# Fitting a minibinder to a Paramecium trafficking subunit

A surface that mixes oily and polar side chains poses a double problem: a binder must cover the former without stranding the latter away from water. The site here, on a trafficking protein particle complex subunit from Paramecium, set leucines and isoleucines among amides, threonines and an aspartate.

The target sequence was: MKNTIKYICLLDSKNVPIICRNYENFDEAYIELTINTQCDLIDLAYQISPNNGYMGQIGIMNELKIFGFMSMTENKIIMICTKEEKRPKDLLKQIYDLYKSYILNPFFEEKNLQDLLKKIDDCVNAYNYNDE

The 63-residue binder began as: SGRKKDFKEFFKNLGDPSAKKTHRSLVKKYAKEVGEIGDEKILKEFMEVVNYALQQYLDAQSN

Modelled complex:
């Protein structure tokens, strides 16, 4: 099993984390500062050139790469992965599709965040496991 | 733009361990100035600076 995905954070339009998944057990203060900084950079990039979707590599953390995604509703997805990761765009799009289904589905009365978190974990695990 | 002096001060302040509690506020301050300029080339340079300075700050914390 190739474990290239190290951290995923989904944030609302006010940069408040909705879901954070720490697959590498990063120190929380360390990762919080990193994520907050990336959010500030994404907001600035969007202000100058308003483009929704996959933003490519927006930063670094040690030898890891940080990729960003900005939705039309100003939700952000930030993903930290190893340089061996070949398809960060595909995974970010899949995570966004899961989130979009979560918020647009009227049949989730309480909006069960645990269900979304589990689906994201399953997506990450399948992605890592099936990547030859 | 004549913003080269501003970026030099920004680099200096971000690398100062005694100013670490103001790191994010400094990023926000200079991000505002970069946003007012609105130049994609300046944006990319700023993002590279911020990422480098953050890495230096975090490395200093681990030592």
């Amino acid at each position: 099993m190739k474990n290239t995905i190290k951290y995923i954070c989904l944030l609302d339009s006010k940069n408040v984390p909705i879901i954070c998944r720490n697959y590498e057990n990063f120190d929380e203060a360390y990762i919080e500062l990193t994520i907050n900084t990336q959010c500030d950079l994404i907001d600035l990039a969007y202000q100058i050139s308003p483009n929704n979707g996959y933003m490519g590599q927006i930063g670094i953390m040690n030898e890891l790469k940080i990729f960003g995604f900005m939705s039309m509703t100003e939700n952000k997805i930030i993903m930290i992965c190893t340089k061996e990761e070949k398809r960060p765009k595909d995974l970010l799009k899949q995570i966004y599709d899961l989130y979009k289904s979560y918020i647009l589905n009227p049949f989730f009365e309480e909006k069960n965040l645990q269900d979304l978190l589990k689906k994201i974990d399953d997506c990450v695990n399948a992605y890592n496991y099936n990547d030859e | 733009s004549g913003r080269k002096k501003d970026f030099k001060e920004f680099f200096k302040n971000l690398g100062d361990p005694s100013a670490k509690k103001t790191h994010r506020s400094l990023v926000k301050k200079y991000a505002k100035e970069v946003g007012e300029i609105g130049d994609e080339k300046i944006l990319k340079e700023f993002m590279e600076v911020v990422n480098y300075a953050l890495q230096q700050y975090l490395d200093a914390q681990s030592n």

Its second and third helices faced the target. Each candidate was compared with the parent sequence, meaning the best design up to that point, and every replacement was made in the binder. All structures and binding outcomes were computer predictions, with nothing measured.

## 1. Positions 40, 47 and 51

With glutamine in place of Glu40, phenylalanine in place of Met47 and serine in place of Asn51, the predicted interface became much weaker. Met47 had rested against the target's Leu41 and Ile58, while Asn51 had hydrogen-bonded to its Gln38 and Ile58 backbone, and Glu40 to its Ser49. Serine may have been too short, or the ring too rigid, but no reliable structure emerged to check.

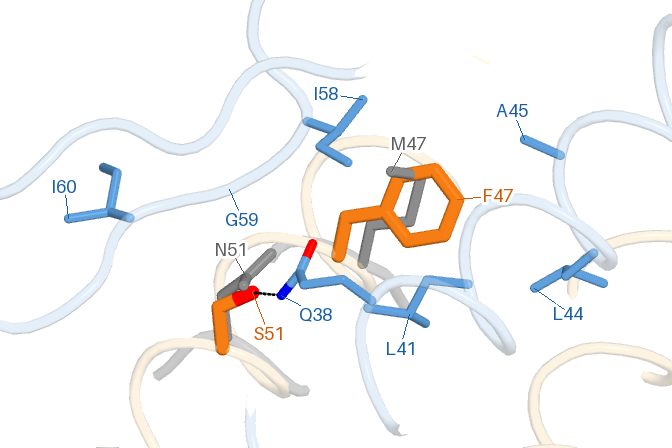
Replacements at Met47 and Asn51 near target Gln38, Leu41 and Ile58, with old side chains gray, new ones orange and the target blue. The close-ups each come from a single predicted structure, whose polar contacts are dashed; the text counts only contacts that most of the models share.

## 2. Positions 39, 47 and 58

Introduced together, glycine in place of Asp39, glutamine in place of Met47 and phenylalanine in place of Leu58 produced a loss in predicted binding. Asp39 had only grazed the target, whereas Leu58 had packed against its Tyr30. The new pose was uncertain, though a polar amide at 47 plausibly suited its oily surroundings poorly.

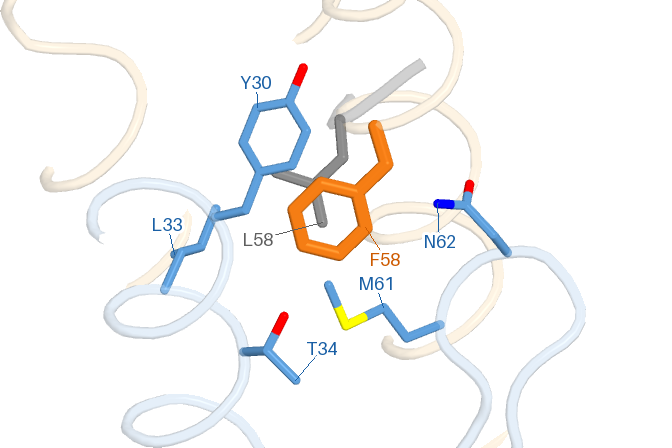
Phenylalanine in place of Leu58, near target Tyr30 and Leu33.

## 3. Positions 23, 40 and 53

With phenylalanine in place of His23, lysine in place of Glu40 and serine in place of Ala53, the modelled grip was far tighter. Histidine had skimmed the target's Leu33 and Thr37; the more hydrophobic ring settled against Thr37. Lys40 gave up the hydrogen bond to Ser49, and position 53 still made no lasting contact. Better packing was a possible cause, but no replacement was tested alone. All three entered the parent sequence.

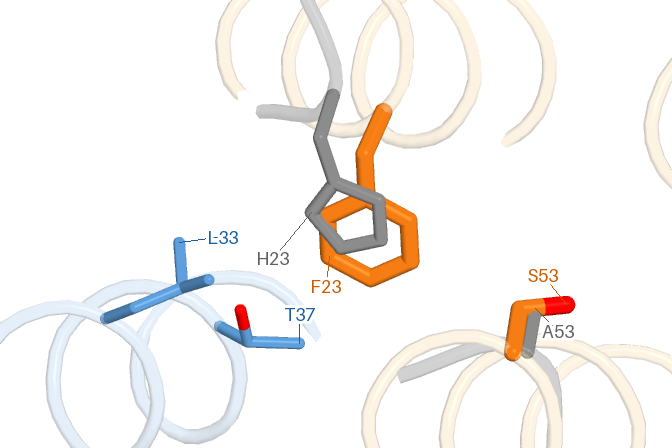
Phenylalanine in place of His23 and serine in place of Ala53, with target Leu33 and Thr37.

## 4. Position 41

Under glutamate in place of Lys41, the predicted interface became neither stronger nor weaker. Neither side chain held on to the target, which probably explained the tolerance of a reversed charge. The replacement was not kept.

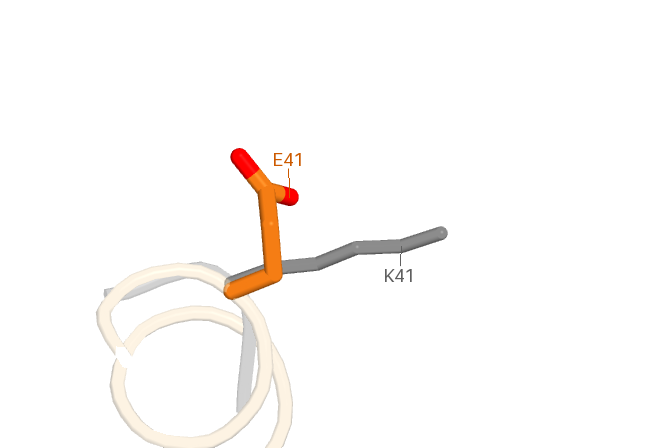
Glutamate in place of Lys41, with no target residue close enough to draw.

## 5. Position 24

Introduced into the parent sequence, histidine in place of Arg24 lowered predicted binding. Arginine had lain against the target's Leu33. Histidine hydrogen-bonded to its Asp40 instead, and binder Gln55 lost its packing on target Met61. The new bond apparently could not make up for a long, positively charged side chain.

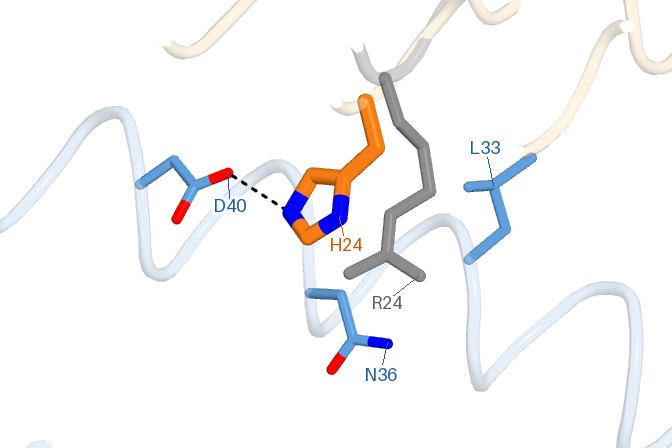
Histidine in place of Arg24, near target Leu33, Asn36 and Asp40.

## 6. Positions 31, 35 and 50

With methionine in place of Ala31, phenylalanine in place of Gly35 and serine in place of Val50, the computed grip was far looser. The two small residues had brushed the target's Leu44, and Val50 had covered its Leu41. Crowding or lost hydrophobic cover could have been responsible, but the model gave no dependable pose.

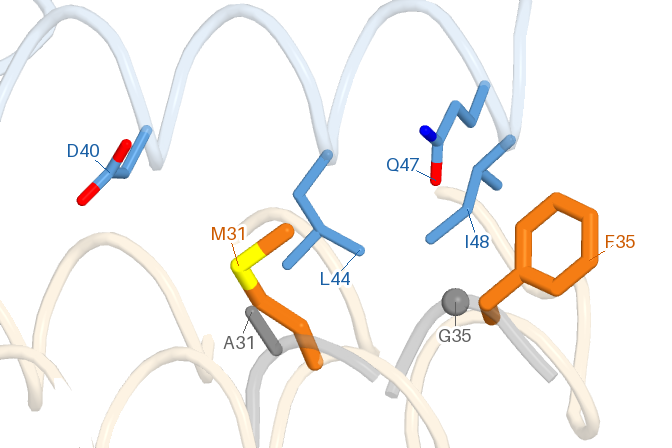
Replacements at Ala31 and Gly35, near target Leu44, Gln47 and Ile48.

## 7. Position 34

Under glutamate in place of Val34, the predicted interface became weaker. Both residues packed against the target's Leu44, and the binder even gained a hydrogen bond from its Gly35 backbone to target Gln47. The likely cost was holding a carboxylate, which prefers water, against a leucine.

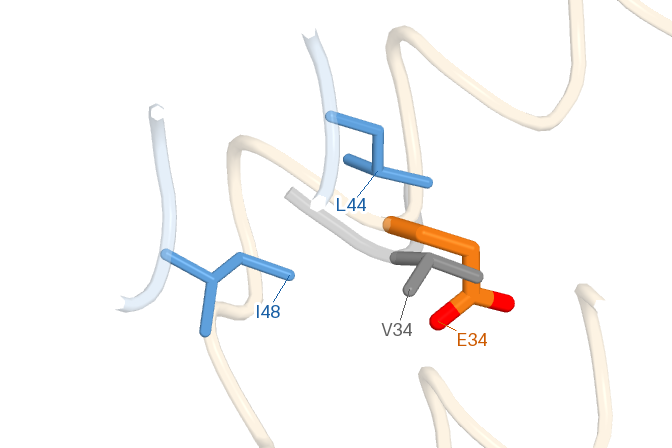
Glutamate in place of Val34, beside target Leu44 and Ile48.

## 8. Positions 23, 43 and 58

Isoleucine in place of Phe23, valine in place of Leu43 and phenylalanine in place of Leu58 produced a large loss in predicted binding. Leu43 had spanned the target's Leu44, Ala45 and Ile48, a reach valine might have lacked. The pose was unresolved, but all three replacements were hydrophobic, suggesting that shape also mattered.

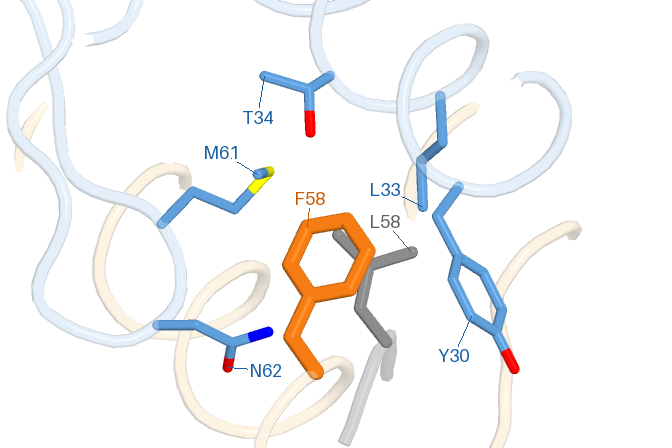
Phenylalanine in place of Leu58, near target Tyr30, Leu33 and Thr34.

## 9. Position 54

With tyrosine in place of Leu54, the modelled grip was far looser. Leucine had nestled among the target's Leu33, Thr34, Thr37 and Met61. No trustworthy pose remained, so a long phenol ring probably did not fit that space.

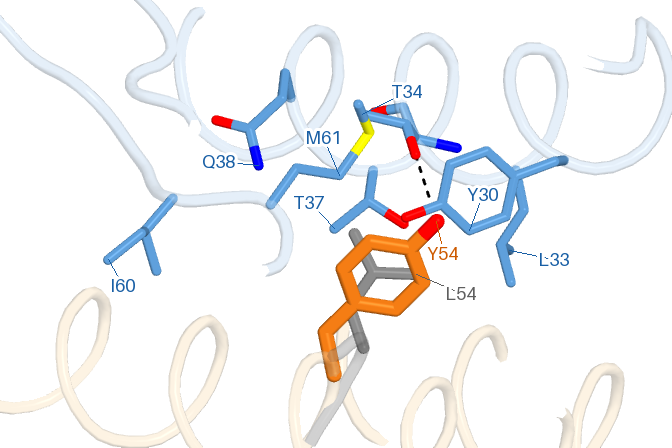
Tyrosine in place of Leu54, among target Leu33, Thr34, Thr37 and Met61.

## 10. Positions 31, 39 and 59

Under isoleucine in place of Ala31, tyrosine in place of Asp39 and glutamate in place of Asp59, the predicted interface became much weaker. Ala31 and Asp39 had made only glancing contacts, while Asp59 had hydrogen-bonded to the target's Asn62. A longer acid might have disturbed that bond, but without a credible structure the cause stayed open.

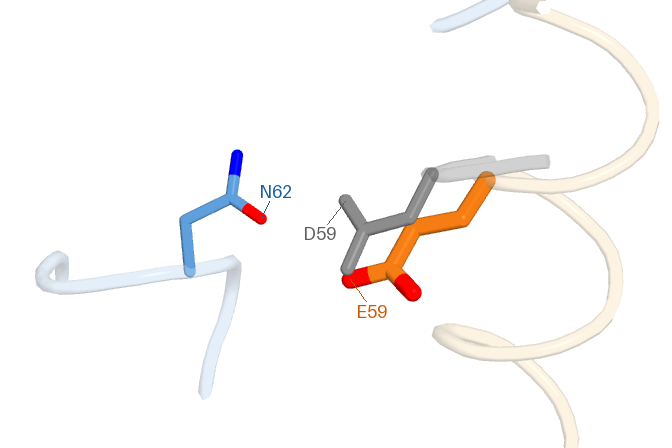
Glutamate in place of Asp59, beside target Asn62.

## 11. Positions 23, 28 and 55

Leucine in place of Phe23, arginine in place of Lys28 and leucine in place of Gln55 sharply reduced predicted binding. Position 23 left the target's Thr37, and the salt bridge from 28 to its Asp40 vanished, although arginine kept the charge. Leu55 still touched target Asn62 but could not hydrogen-bond to its backbone as glutamine had. Any of these losses might have contributed.

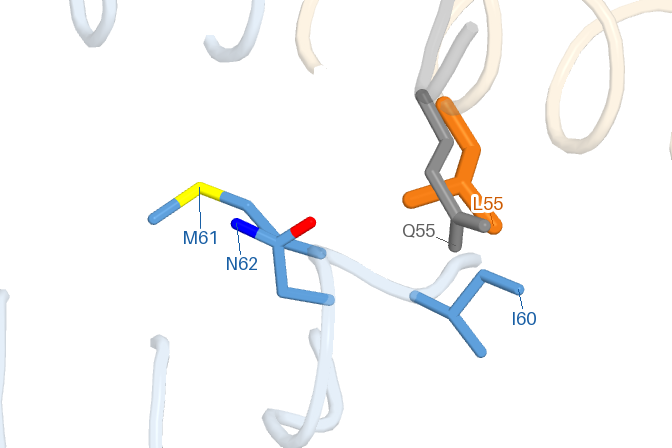
Leucine in place of Gln55, near target Met61 and Asn62.

## 12. Position 55

With lysine in place of Gln55, the computed grip was tighter. Lysine only grazed the target's Asn62, surrendering the backbone hydrogen bond and the packing on Met61, while binder Phe23 gained contact with target Leu33. These contacts did not clearly explain the gain. This candidate became the parent sequence.

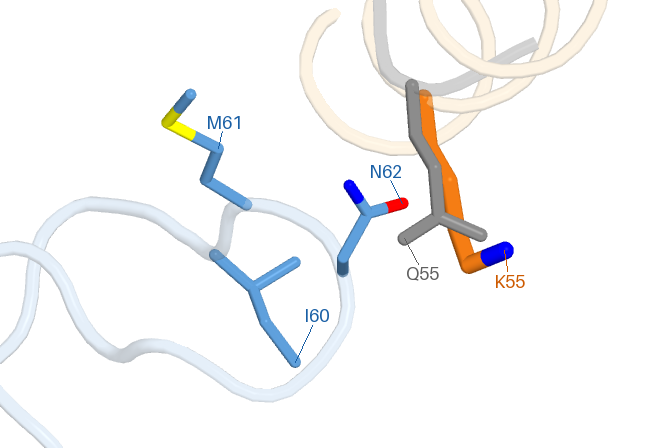
Lysine in place of Gln55, near target Met61 and Asn62.

## 13. Positions 23, 24 and 31

Under glutamine in place of Phe23, glycine in place of Arg24 and leucine in place of Ala31, the predicted interface became much weaker. Phe23 and Arg24 had both covered the target's Leu33, and Ala31 had lain just within reach of its Leu44. The pose was uncertain; lost cover and glycine's tendency to loosen helices were both plausible causes.

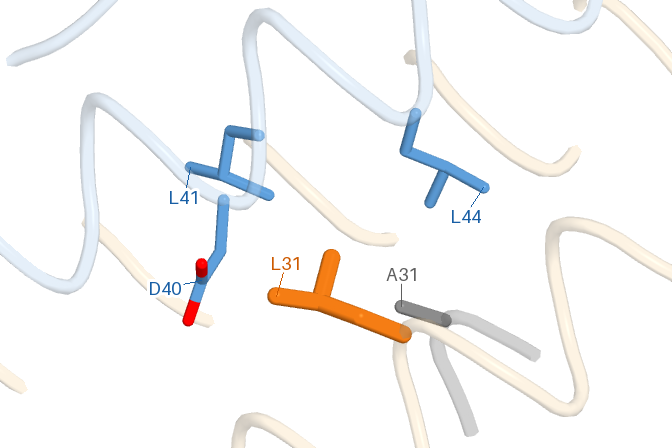
Leucine in place of Ala31, near target Asp40, Leu41 and Leu44.

## 14. Positions 23, 28 and 58

Tyrosine in place of Phe23, aspartate in place of Lys28 and alanine in place of Leu58 produced a large loss in predicted binding. No firm pose was found. Aspartate would presumably have repelled the target's Asp40, lysine's former partner, while alanine offered its Tyr30 little surface and tyrosine brought a hydroxyl toward its Leu33 and Thr37.

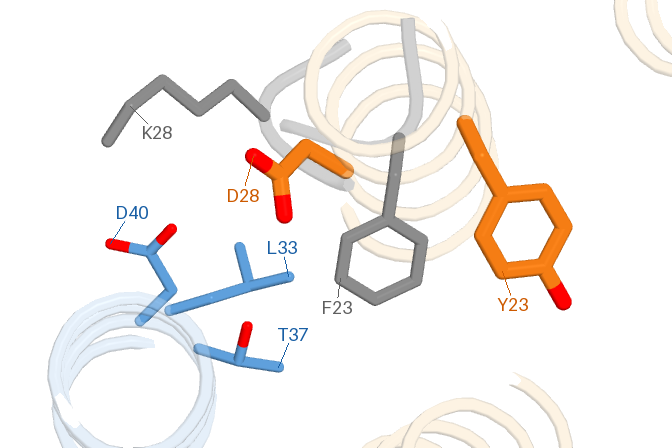
Replacements at Phe23 and Lys28, overlaid on the earlier design's pose, with target Leu33, Thr37 and Asp40.

## 15. Positions 3, 15 and 55

With phenylalanine in place of Arg3, lysine in place of Gly15 and glutamine in place of Lys55, the modelled grip was tighter. Gln55 recovered its contacts with the target's Met61 and Asn62, which binder Leu54 and Asp59 also regained, respectively. Yet lysine alone had earlier outperformed glutamine, so positions 3 and 15 may have helped indirectly, despite making no stable target contact. All three were carried forward.

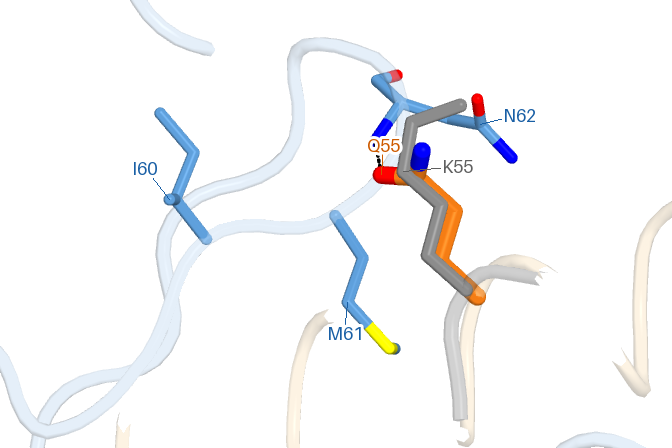
Glutamine in place of Lys55, near target Met61 and Asn62.

## 16. Position 31

Under isoleucine in place of Ala31, the predicted interface became neither stronger nor weaker. Isoleucine packed against the target's Asp40 and Leu44, so there was evidently room, but the extra contact brought no benefit and was not kept. This suggested that candidate 10 had suffered from its other replacements, although its parent sequence differed.

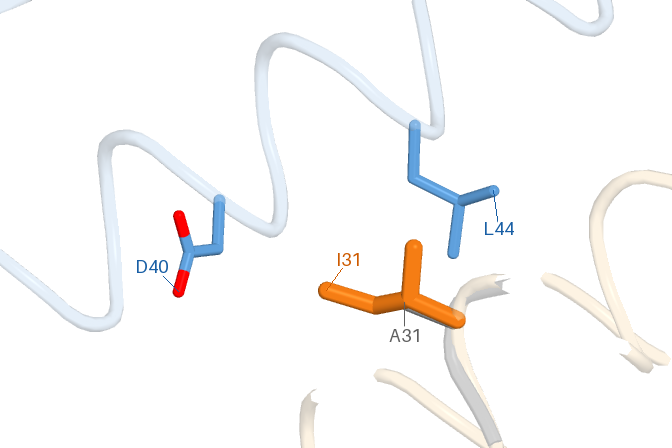
Isoleucine in place of Ala31, beside target Asp40 and Leu44.

## What the predictions favored

Candidate 15 was the best overall, with a confidently modelled interface and far stronger predicted binding than the start. It carried Phe3, Lys15, Phe23, Lys40 and Ser53.

Its sequence was: SGFKKDFKEFFKNLKDPSAKKTFRSLVKKYAKEVGEIGDKKILKEFMEVVNYSLQQYLDAQSN

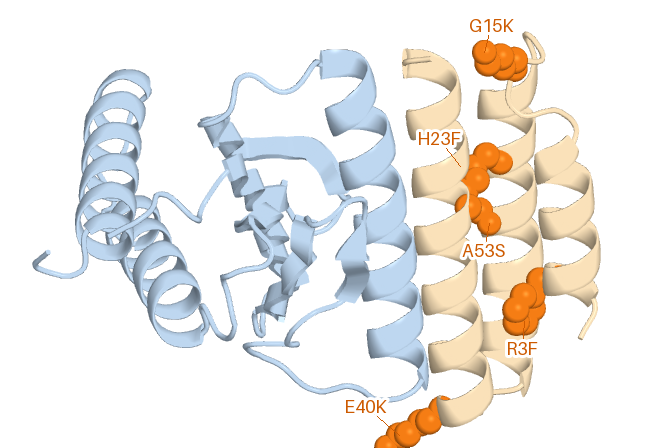
The final complex, with the target pale blue, the binder pale orange and side chains differing from the start as orange spheres.

The predictions favored a well-fitted hydrophobic face. Binder Val34, Leu43, Phe46, Met47 and Val50 covered the target's Leu41 and Leu44 region, while Phe23, Leu54, Tyr57 and Leu58 covered the stretch from its Tyr30 to Thr37. Of these, only 34 and 54 were probed singly, arguing against an acid at the first and a bulky ring at the second.

Around that face, the favored design placed positive Arg24 and Lys28 against the target's Asp40, an amide at 51 against its Gln38 and Ile58 backbone, and polar residues at 55 and 59 near its Asn62. Either lysine or glutamine served at 55, and positions 31 and 41 tolerated change. The results cautioned against shortening Arg24 to histidine, reshaping several packed residues at once, or assuming that an added contact meant stronger predicted binding.